# Substitutions in a minibinder against a Bacillota DNA-binding protein

The target was a DNA-binding protein from Bacillota.

Target sequence: MGITAITKETRRMSYDEVLESCGMMQLKCLAALVFVGLPLTANELAKKMANSGAIPYFDRNFVHPRLNELVEKGLVEVKGKRKCTVTGKTCAEYYLSDEGMKVILQLL

Starting minibinder sequence: MTAIERLAERMMERLPDASREEAKAMIDELLRALEETDDPDDRDALKDMGMPLLNRLIELRDAQQ

Predicted complex (target, then binder):
């Protein structure tokens, strides 16, 4: 029975442990979502973060992989699909889960 | 200038020299101001200030690792 069997075990990490597991850009995405206070598409989030200086320029690629990672961690959820204000195309919109909110509030 | 704009100016002046603890204290002050502020323009100004403060806190925390 190897270490990999243990990784299937459901265990609730402390919010400090989850926070330490997040990279800088993941945390910046969570921070931007909490201050905006409503679901955003990847491009909308990237635009907000570029305007605030969290990323150096508007590029979805700074943000979308981080959103996917955060969804995998359970800290962000896809809340639905909506016409993106940046592209005009229908795409996923994201927001903090209850757990994601608790994690970012540990930093605050 | 409004009280909120004065607060933001003070925070931006301090931020380059702020410790992690000072940046955290500024964020706590800003969140309390948000809780007490209903005017949409004032709330937008506070939110605009919140992002640079939190970005700085994240950077300071990451540098300690």
């Amino acid at each position: 029975m190897g270490i990999t069997a243990i990784t299937k075990e459901t265990r609730r990490m402390s919010y400090d442990e989850v926070l330490e597991s997040c990279g800088m850009m993941q945390l910046k995405c969570l921070a931007a979502l909490v201050f905006v206070g409503l679901p955003l598409t990847a491009n909308e989030l990237a635009k907000k973060m570029a305007n605030s200086g969290a990323i150096p320029y508007f590029d979805r690629n700074f943000v979308h992989p981080r959103l996917n990672e955060l969804v995998e961690k359970g800290l962000v959820e896809v809340k639905g699909k909506r016409k993106c204000t940046v592209t005009g195309k229908t795409c996923a919109e994201y927001y903090l889960s209850d757990e994601g909110m608790k994690v970012i509030l540990q930093l605050l | 200038m409004t009280a909120i704009e004065r607060l933001a100016e003070r925070m931006m002046e301090r931020l380059p020299d702020a410790s992690r603890e000072e940046a955290k204290a500024m964020i706590d002050e800003l969140l309390r101001a948000l809780e007490e502020t209903d005017d949409p323009d004032d709330r937008d100004a506070l939110k605009d200030m919140g992002m640079p403060l939190l970005n700085r806190l994240i950077e300071l925390r990451d540098a300690q690792q």

All structures and outcomes described here were predicted by computation, and none was measured experimentally.

## 1. Mutant L54M

Predicted binding by the L54M mutant far surpassed that of the starting design. The original binder could not be placed reliably on the target, whereas methionine at this position in helix 3 settled against the target's A31, F35, I104 and L107. Its longer, unbranched side chain probably adapted to this hydrophobic patch better than leucine. The mutant became the incumbent, the best design so far and the basis for further substitutions.

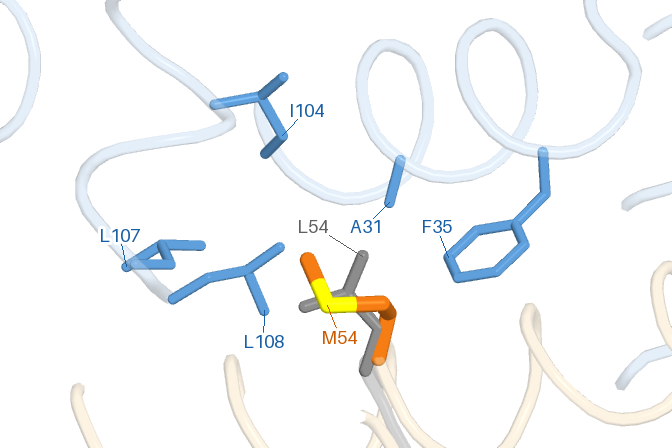
L54M near target A31, F35, I104, L107 and L108, with the old side chain gray, the new one orange and target residues blue. Each close-up shows one of several predicted models, with close polar atoms joined by dashes; the description keeps to bonds found in a majority of the models.

## 2. Mutant L57G, R61A, D62N

With L57G, R61A and D62N in helix 3, the modelled interaction lost much of its strength. In the incumbent, L57 had touched target L107, R61 had formed a salt bridge with target E20, and D62 had rested against target M24. The mutant had no dependable binding mode. Lost hydrophobic surface, lost charges and glycine's poor helix propensity were all plausible causes, but they could not be separated. The substitutions were discarded.

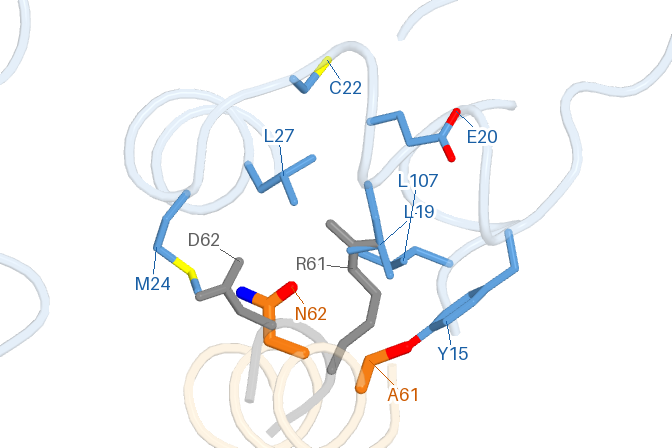
R61A and D62N with nearby target residues, including E20, M24 and L107.

## 3. Mutant N55H

In terms of predicted binding, the N55H mutant was essentially unchanged. In helix 3, N55 had contacted target K28 and A54 and hydrogen-bonded to target S52. Histidine kept only K28 as a partner but added a hydrogen bond to its backbone, while binder L31 lost contact with target F35. One polar interaction may have compensated for another. The incumbent was retained.

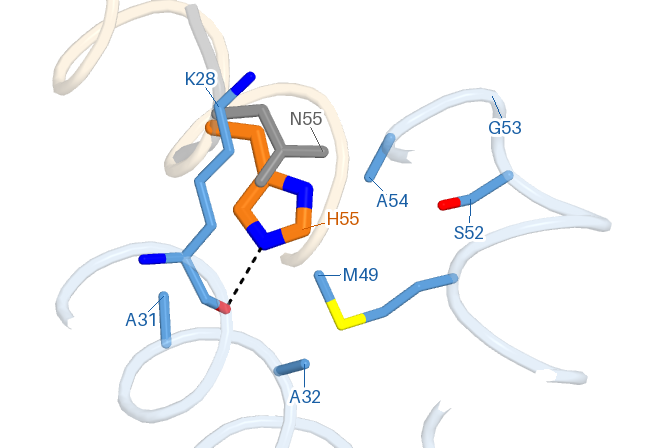
N55H among target residues including K28, S52 and A54.

## 4. Mutant G50R

Against the incumbent, G50R was predicted to make a much poorer binder. Glycine in helix 3 had only grazed target F35, whereas arginine lay against it and hydrogen-bonded to its backbone. However, binder L31 lost F35, and binder M54 lost target A31 and I104. The long, charged side chain seemed to gain local contacts at the cost of unseating the methionine, and it was not kept.

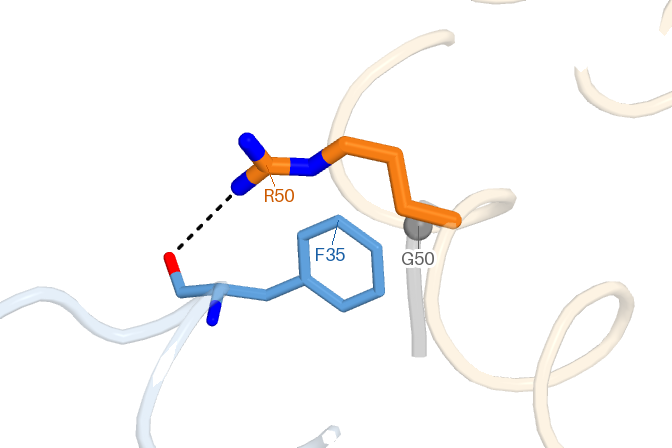
G50R beside target F35.

## 5. Mutant L57Y, I58L, D62I

Computed binding by the L57Y, I58L, D62I mutant trailed far behind that of the incumbent. In helix 3, Y57 replaced leucine's nonpolar contact with target L107 by a hydrogen bond to that residue's backbone. L58 kept isoleucine's contacts with target M24, L27 and K28 but not L107, and I62 touched M24 as aspartate had.

Binder M54 also lost target I104 and L107, and binder N55 lost its hydrogen bond to target S52. Looser packing around L107 was a likely cause, although no single substitution could be blamed. All were dropped.

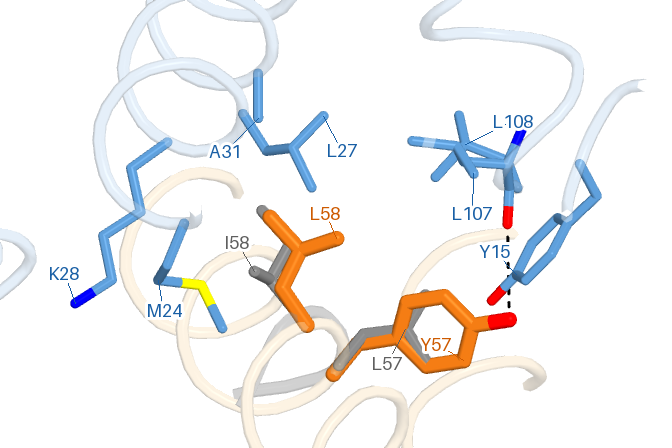
I58L and L57Y with target residues including M24, L27, K28 and L107.

## 6. Mutant N55I

The interaction made by the N55I mutant was predicted to be much weaker than the incumbent's. Isoleucine preserved the contacts with target K28 and A54 but could not hydrogen-bond to target S52, and binder M54 lost target I104. Histidine had given up the same bond harmlessly, so the likelier problem was a branched, nonpolar side chain that offered no replacement and disturbed its neighbour. Asparagine was retained.

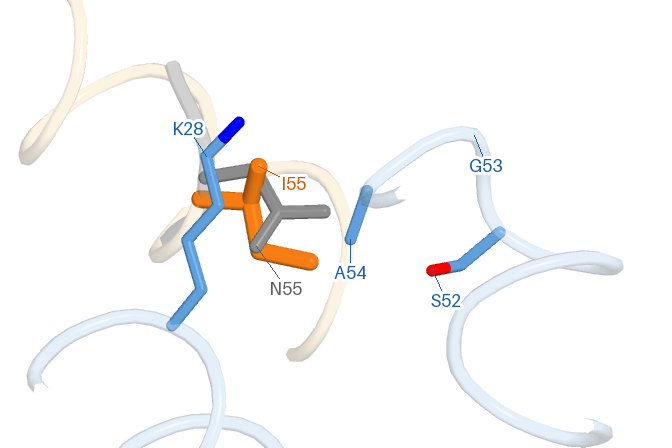
N55I near target K28, S52, G53 and A54.

## 7. Mutant L30I

Binding was expected to be about the same after L30I. Leucine in helix 2 had leaned on target F35, while its isomer made only marginal contact. Close packing from this position therefore appeared dispensable, and the incumbent stood.

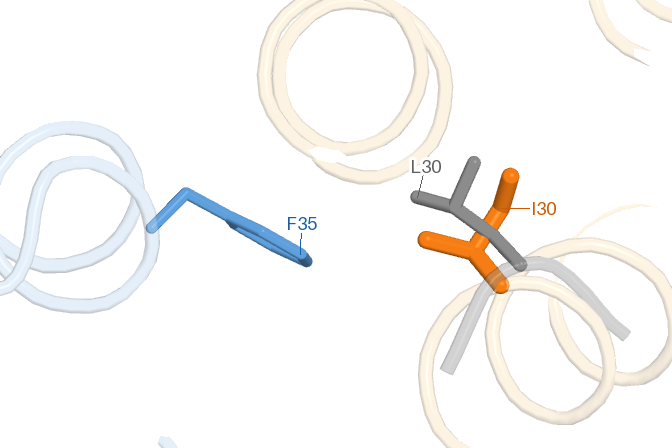
L30I beside target F35.

## 8. Mutant I27Y, L31Y, L57M

Together, I27Y, L31Y and L57M were predicted to leave a far poorer binder. Binder I27 and L31 in helix 2 had contacted target L108 and F35 respectively, and L57 in helix 3 had contacted target L107. No reliable complex emerged for the mutant. The tyrosines may have crowded the interface, but their effects could not be distinguished from that of the methionine. None was carried forward.

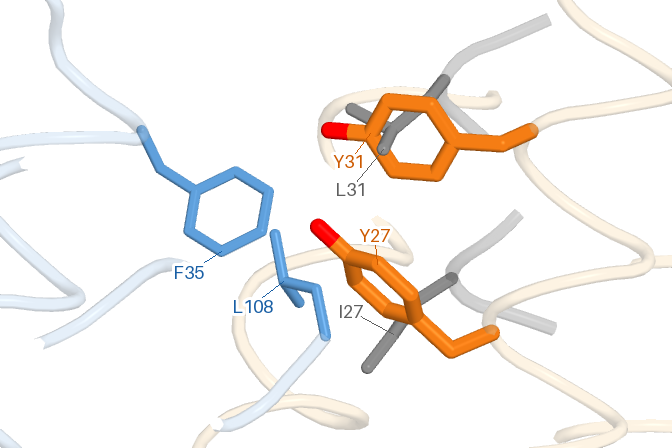
I27Y and L31Y near target F35 and L108.

## 9. Mutant L31Y

With L31Y alone, predicted binding trailed that of the incumbent. Tyrosine maintained leucine's contact with target F35 and also reached target L108, but binder N55 lost its hydrogen bond to target S52. The larger ring may have shifted the binder unfavourably despite touching more of the target. This loss was milder than that of the preceding mutant, suggesting that I27Y or L57M had also contributed there. Leucine stayed.

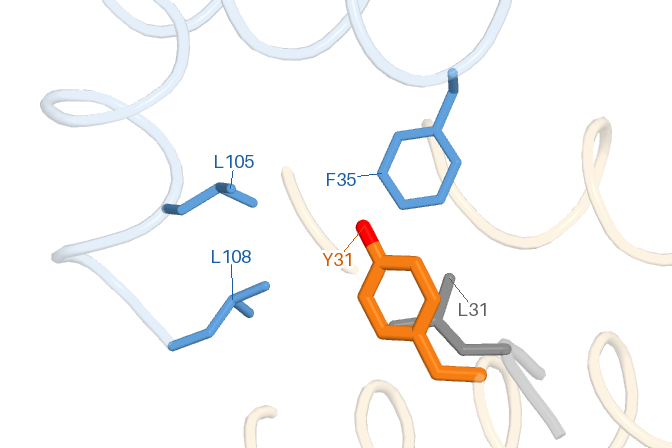
L31Y with target F35, L105 and L108.

## 10. Mutant G50F

The modelled interaction of the G50F mutant was far weaker than that of the incumbent. Glycine had sat at the fringe of target F35, and with phenylalanine in its place the binder had no well-defined position on the target. A rigid aromatic ring was probably difficult to accommodate so close to F35. The substitution was rejected.

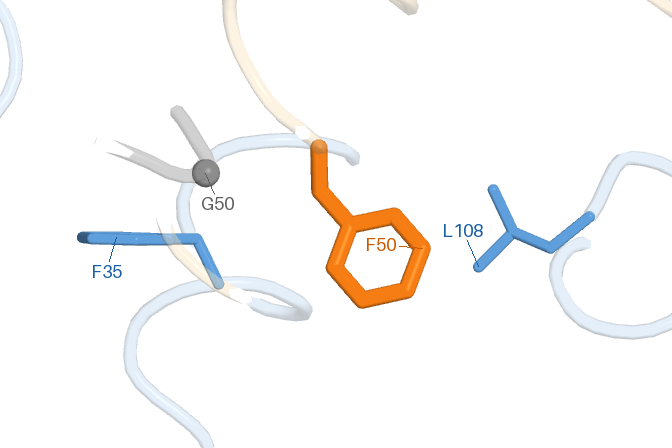
G50F near target F35 and L108.

## 11. Mutant P52R

Predicted binding was improved in the P52R mutant. Proline in helix 3 had scarcely reached target S52, whereas arginine lay against it and hydrogen-bonded to the backbone of target N51. Replacing proline, which lacks a backbone amide hydrogen, may also have regularised the helix.

The gain came even though binder K24 lost its packing and backbone hydrogen bond with target L108, and binder N55 lost its bond to target S52. The mutant, carrying L54M and P52R, became the incumbent.

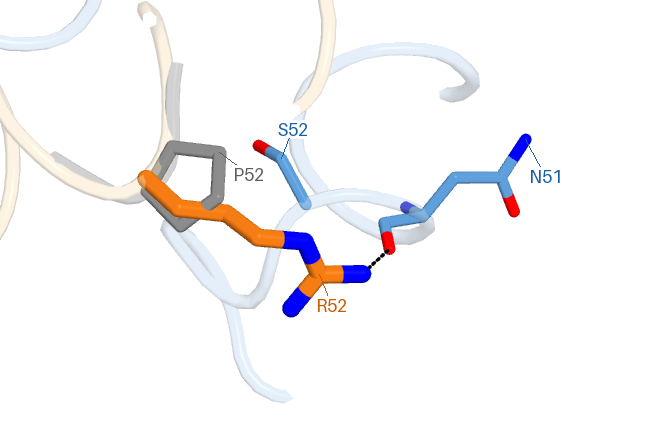
P52R beside target N51 and S52.

## 12. Mutant G50F

Introduced into the incumbent that now carried R52, G50F was predicted to give a much poorer binder. The glancing contact of glycine with target F35 again gave way to a complex that could not be modelled with confidence. Arginine at binder position 52 evidently did not make the ring tolerable, and the substitution was not adopted.

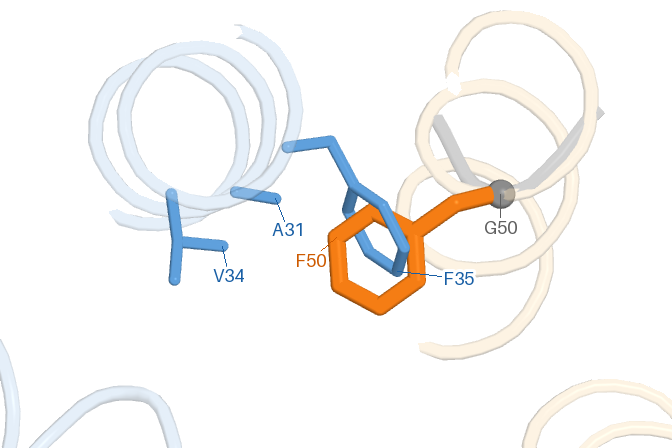
G50F, laid onto the earlier design's pose, with target A31, V34 and F35.

## 13. Mutant E59L

Computed binding by the E59L mutant resembled that of the incumbent. Glutamate in helix 3 had rested against target K28 and formed a salt bridge with it, while leucine made no persistent contact. Binder N55 also lost K28, but binder K24 regained target L108 and binder M51 reached target S52. These gains may have offset the lost ion pair. The incumbent remained.

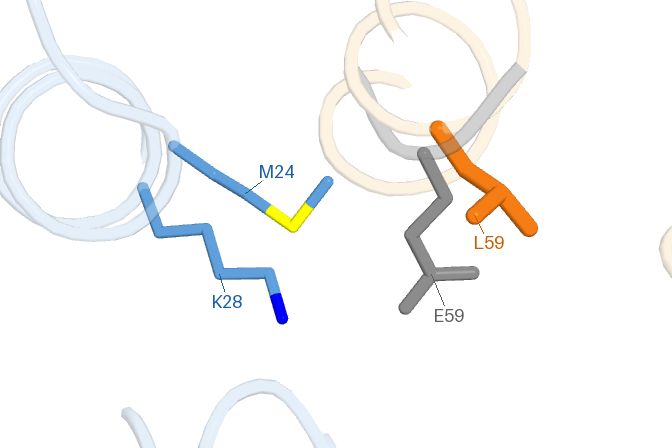
E59L near target M24 and K28.

## 14. Mutant I58Q

The interaction made by the I58Q mutant lost a great deal of its predicted strength. Isoleucine in helix 3 had nestled among target M24, L27, K28 and L107, a largely hydrophobic surface to which lysine can contribute its aliphatic stem. With glutamine, no convincing bound arrangement was found. Burying a polar amide there was probably costly, and isoleucine was kept.

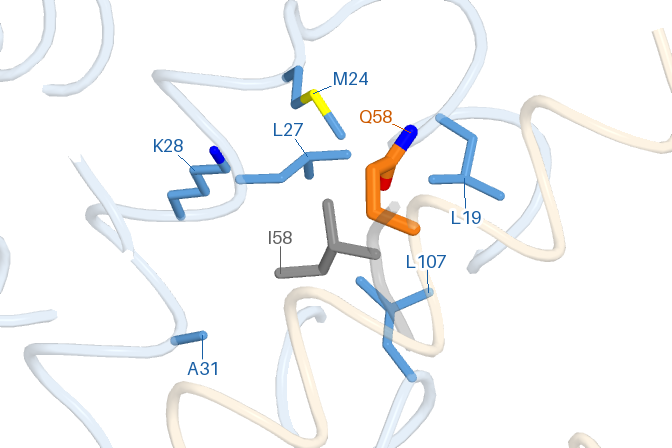
I58Q among target residues including M24, L27, K28 and L107.

## 15. Mutant E59A

Expected binding was practically unchanged by E59A. Alanine gave up glutamate's packing and salt bridge with target K28, and binder N55 lost target K28 and A54. As with leucine, binder K24 picked up target L108 and binder M51 picked up target S52. Tolerance of both replacements suggested that the salt bridge contributed little on balance. The incumbent was not replaced.

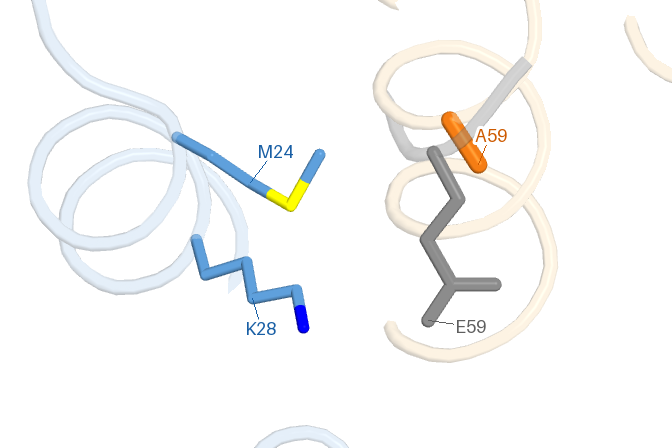
E59A near target M24 and K28.

## 16. Mutant L31P

Against the incumbent, L31P was predicted to leave binding much as it was. By this stage, leucine only brushed target F35 and L108, and proline made no lasting contact. Binder K47 lost F35, while binder K24 recovered its packing and backbone hydrogen bond with L108, and binder M51 touched target S52. The position appeared peripheral, although the contacts did not explain why helix 2 tolerated proline. The substitution was set aside.

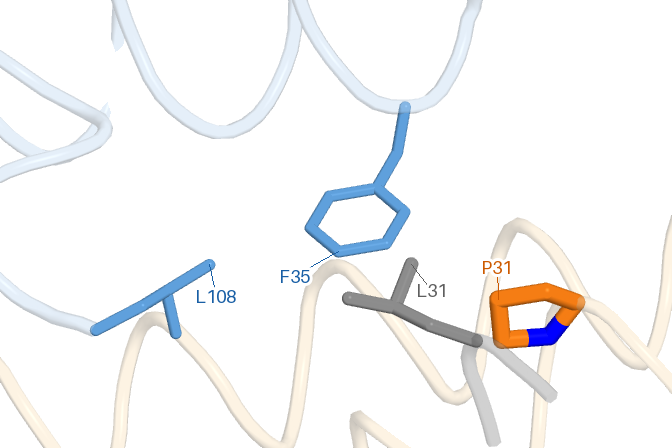
L31P near target F35 and L108.

## 17. Mutant D48N, G50Q, R61Y

Predicted binding by the D48N, G50Q, R61Y mutant surpassed that of the incumbent. In helix 3, D48 had only skirted target N51 and S52, whereas asparagine, whose amide can donate hydrogen bonds, bonded to the N51 backbone and lay against S52. Q50 made fuller contact with target F35 than glycine had. Y61 gave up arginine's salt bridge with target E20, kept target L19 and extended to target L27 and L107.

Elsewhere, binder K24 regained its packing and hydrogen bond with target L108, and binder I27 met F35, while binder K47 lost F35 and binder I58 lost L107. Glutamine, flexible and uncharged, may have fitted where arginine and phenylalanine had not, but no substitution could be credited individually. All three entered the new incumbent.

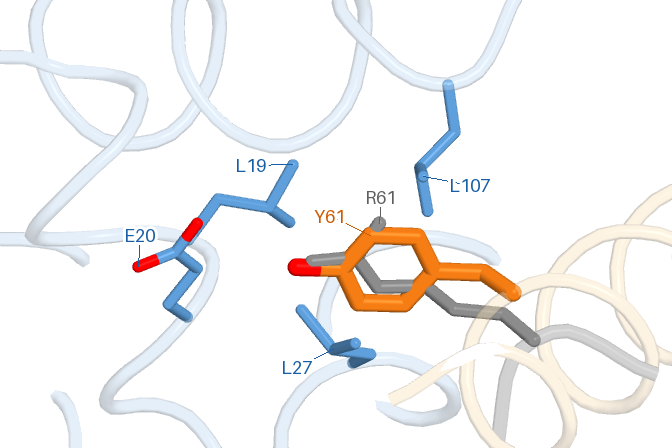
R61Y with target L19, E20, L27 and L107.

## 18. Mutant L7M

The modelled interaction of the L7M mutant kept about the strength of the incumbent's. Neither leucine nor methionine at this position in helix 1 made sustained contact with the target, so a conservative exchange had little opportunity to matter. It was not carried forward.

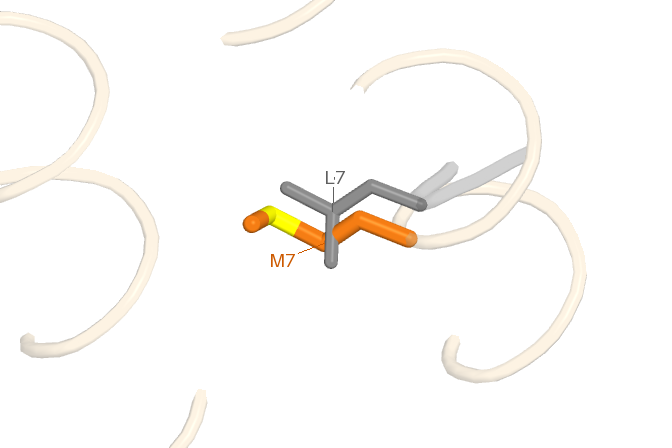
L7M, with no target residue close enough to be drawn.

## The best design and the preferences of the target

The best design was mutant 17, which carried D48N, G50Q, P52R, L54M and R61Y. It had a confidently modelled interface and was predicted to bind far better than the starting design.

Final sequence: MTAIERLAERMMERLPDASREEAKAMIDELLRALEETDDPDDRDALKNMQMRLMNRLIELYDAQQ

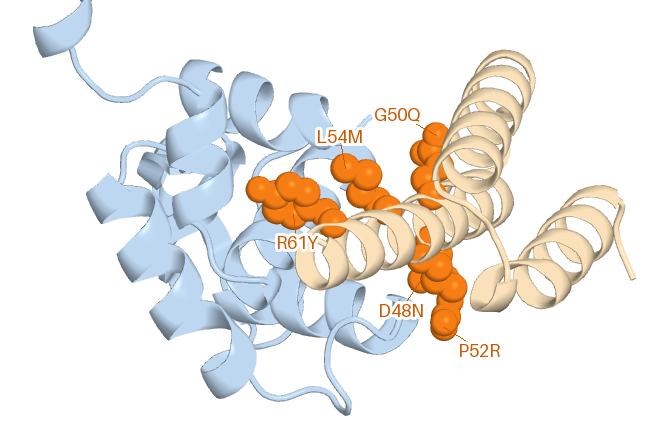
The whole final complex, with the target pale blue, the binder pale orange and side chains that differ from the start shown as orange spheres.

The predictions favoured a hydrophobic face on binder helix 3. Methionine at position 54 anchored it against target A31, F35, I104, L107 and L108, and isoleucine at 58 covered target M24, L27 and K28. Binder M51 lay against target A32, F35 and V36, though it was never varied. Tyrosine at 61 spanned target L19, L27 and L107, although it was assessed only alongside other substitutions, as were N48 and Q50.

Around this core, the predictions favoured hydrogen-bond donors. Binder R52 and N48 engaged the backbone of target N51, and binder position 55 accepted asparagine or histidine. Binder K24 and K47 bonded to the backbone of target L108 and V36 respectively. Binder positions 7, 30 and 59 tolerated the replacements tried.

The predictions disfavoured polar glutamine at binder position 58, nonpolar isoleucine at 55, tyrosine at 31, and arginine or phenylalanine at 50, where glycine or glutamine was accommodated. Every mutant that altered binder L57 also fared poorly, although always with other changes present. Above all, new contacts did not compensate for loosening the hold of binder M54 on the target's hydrophobic patch.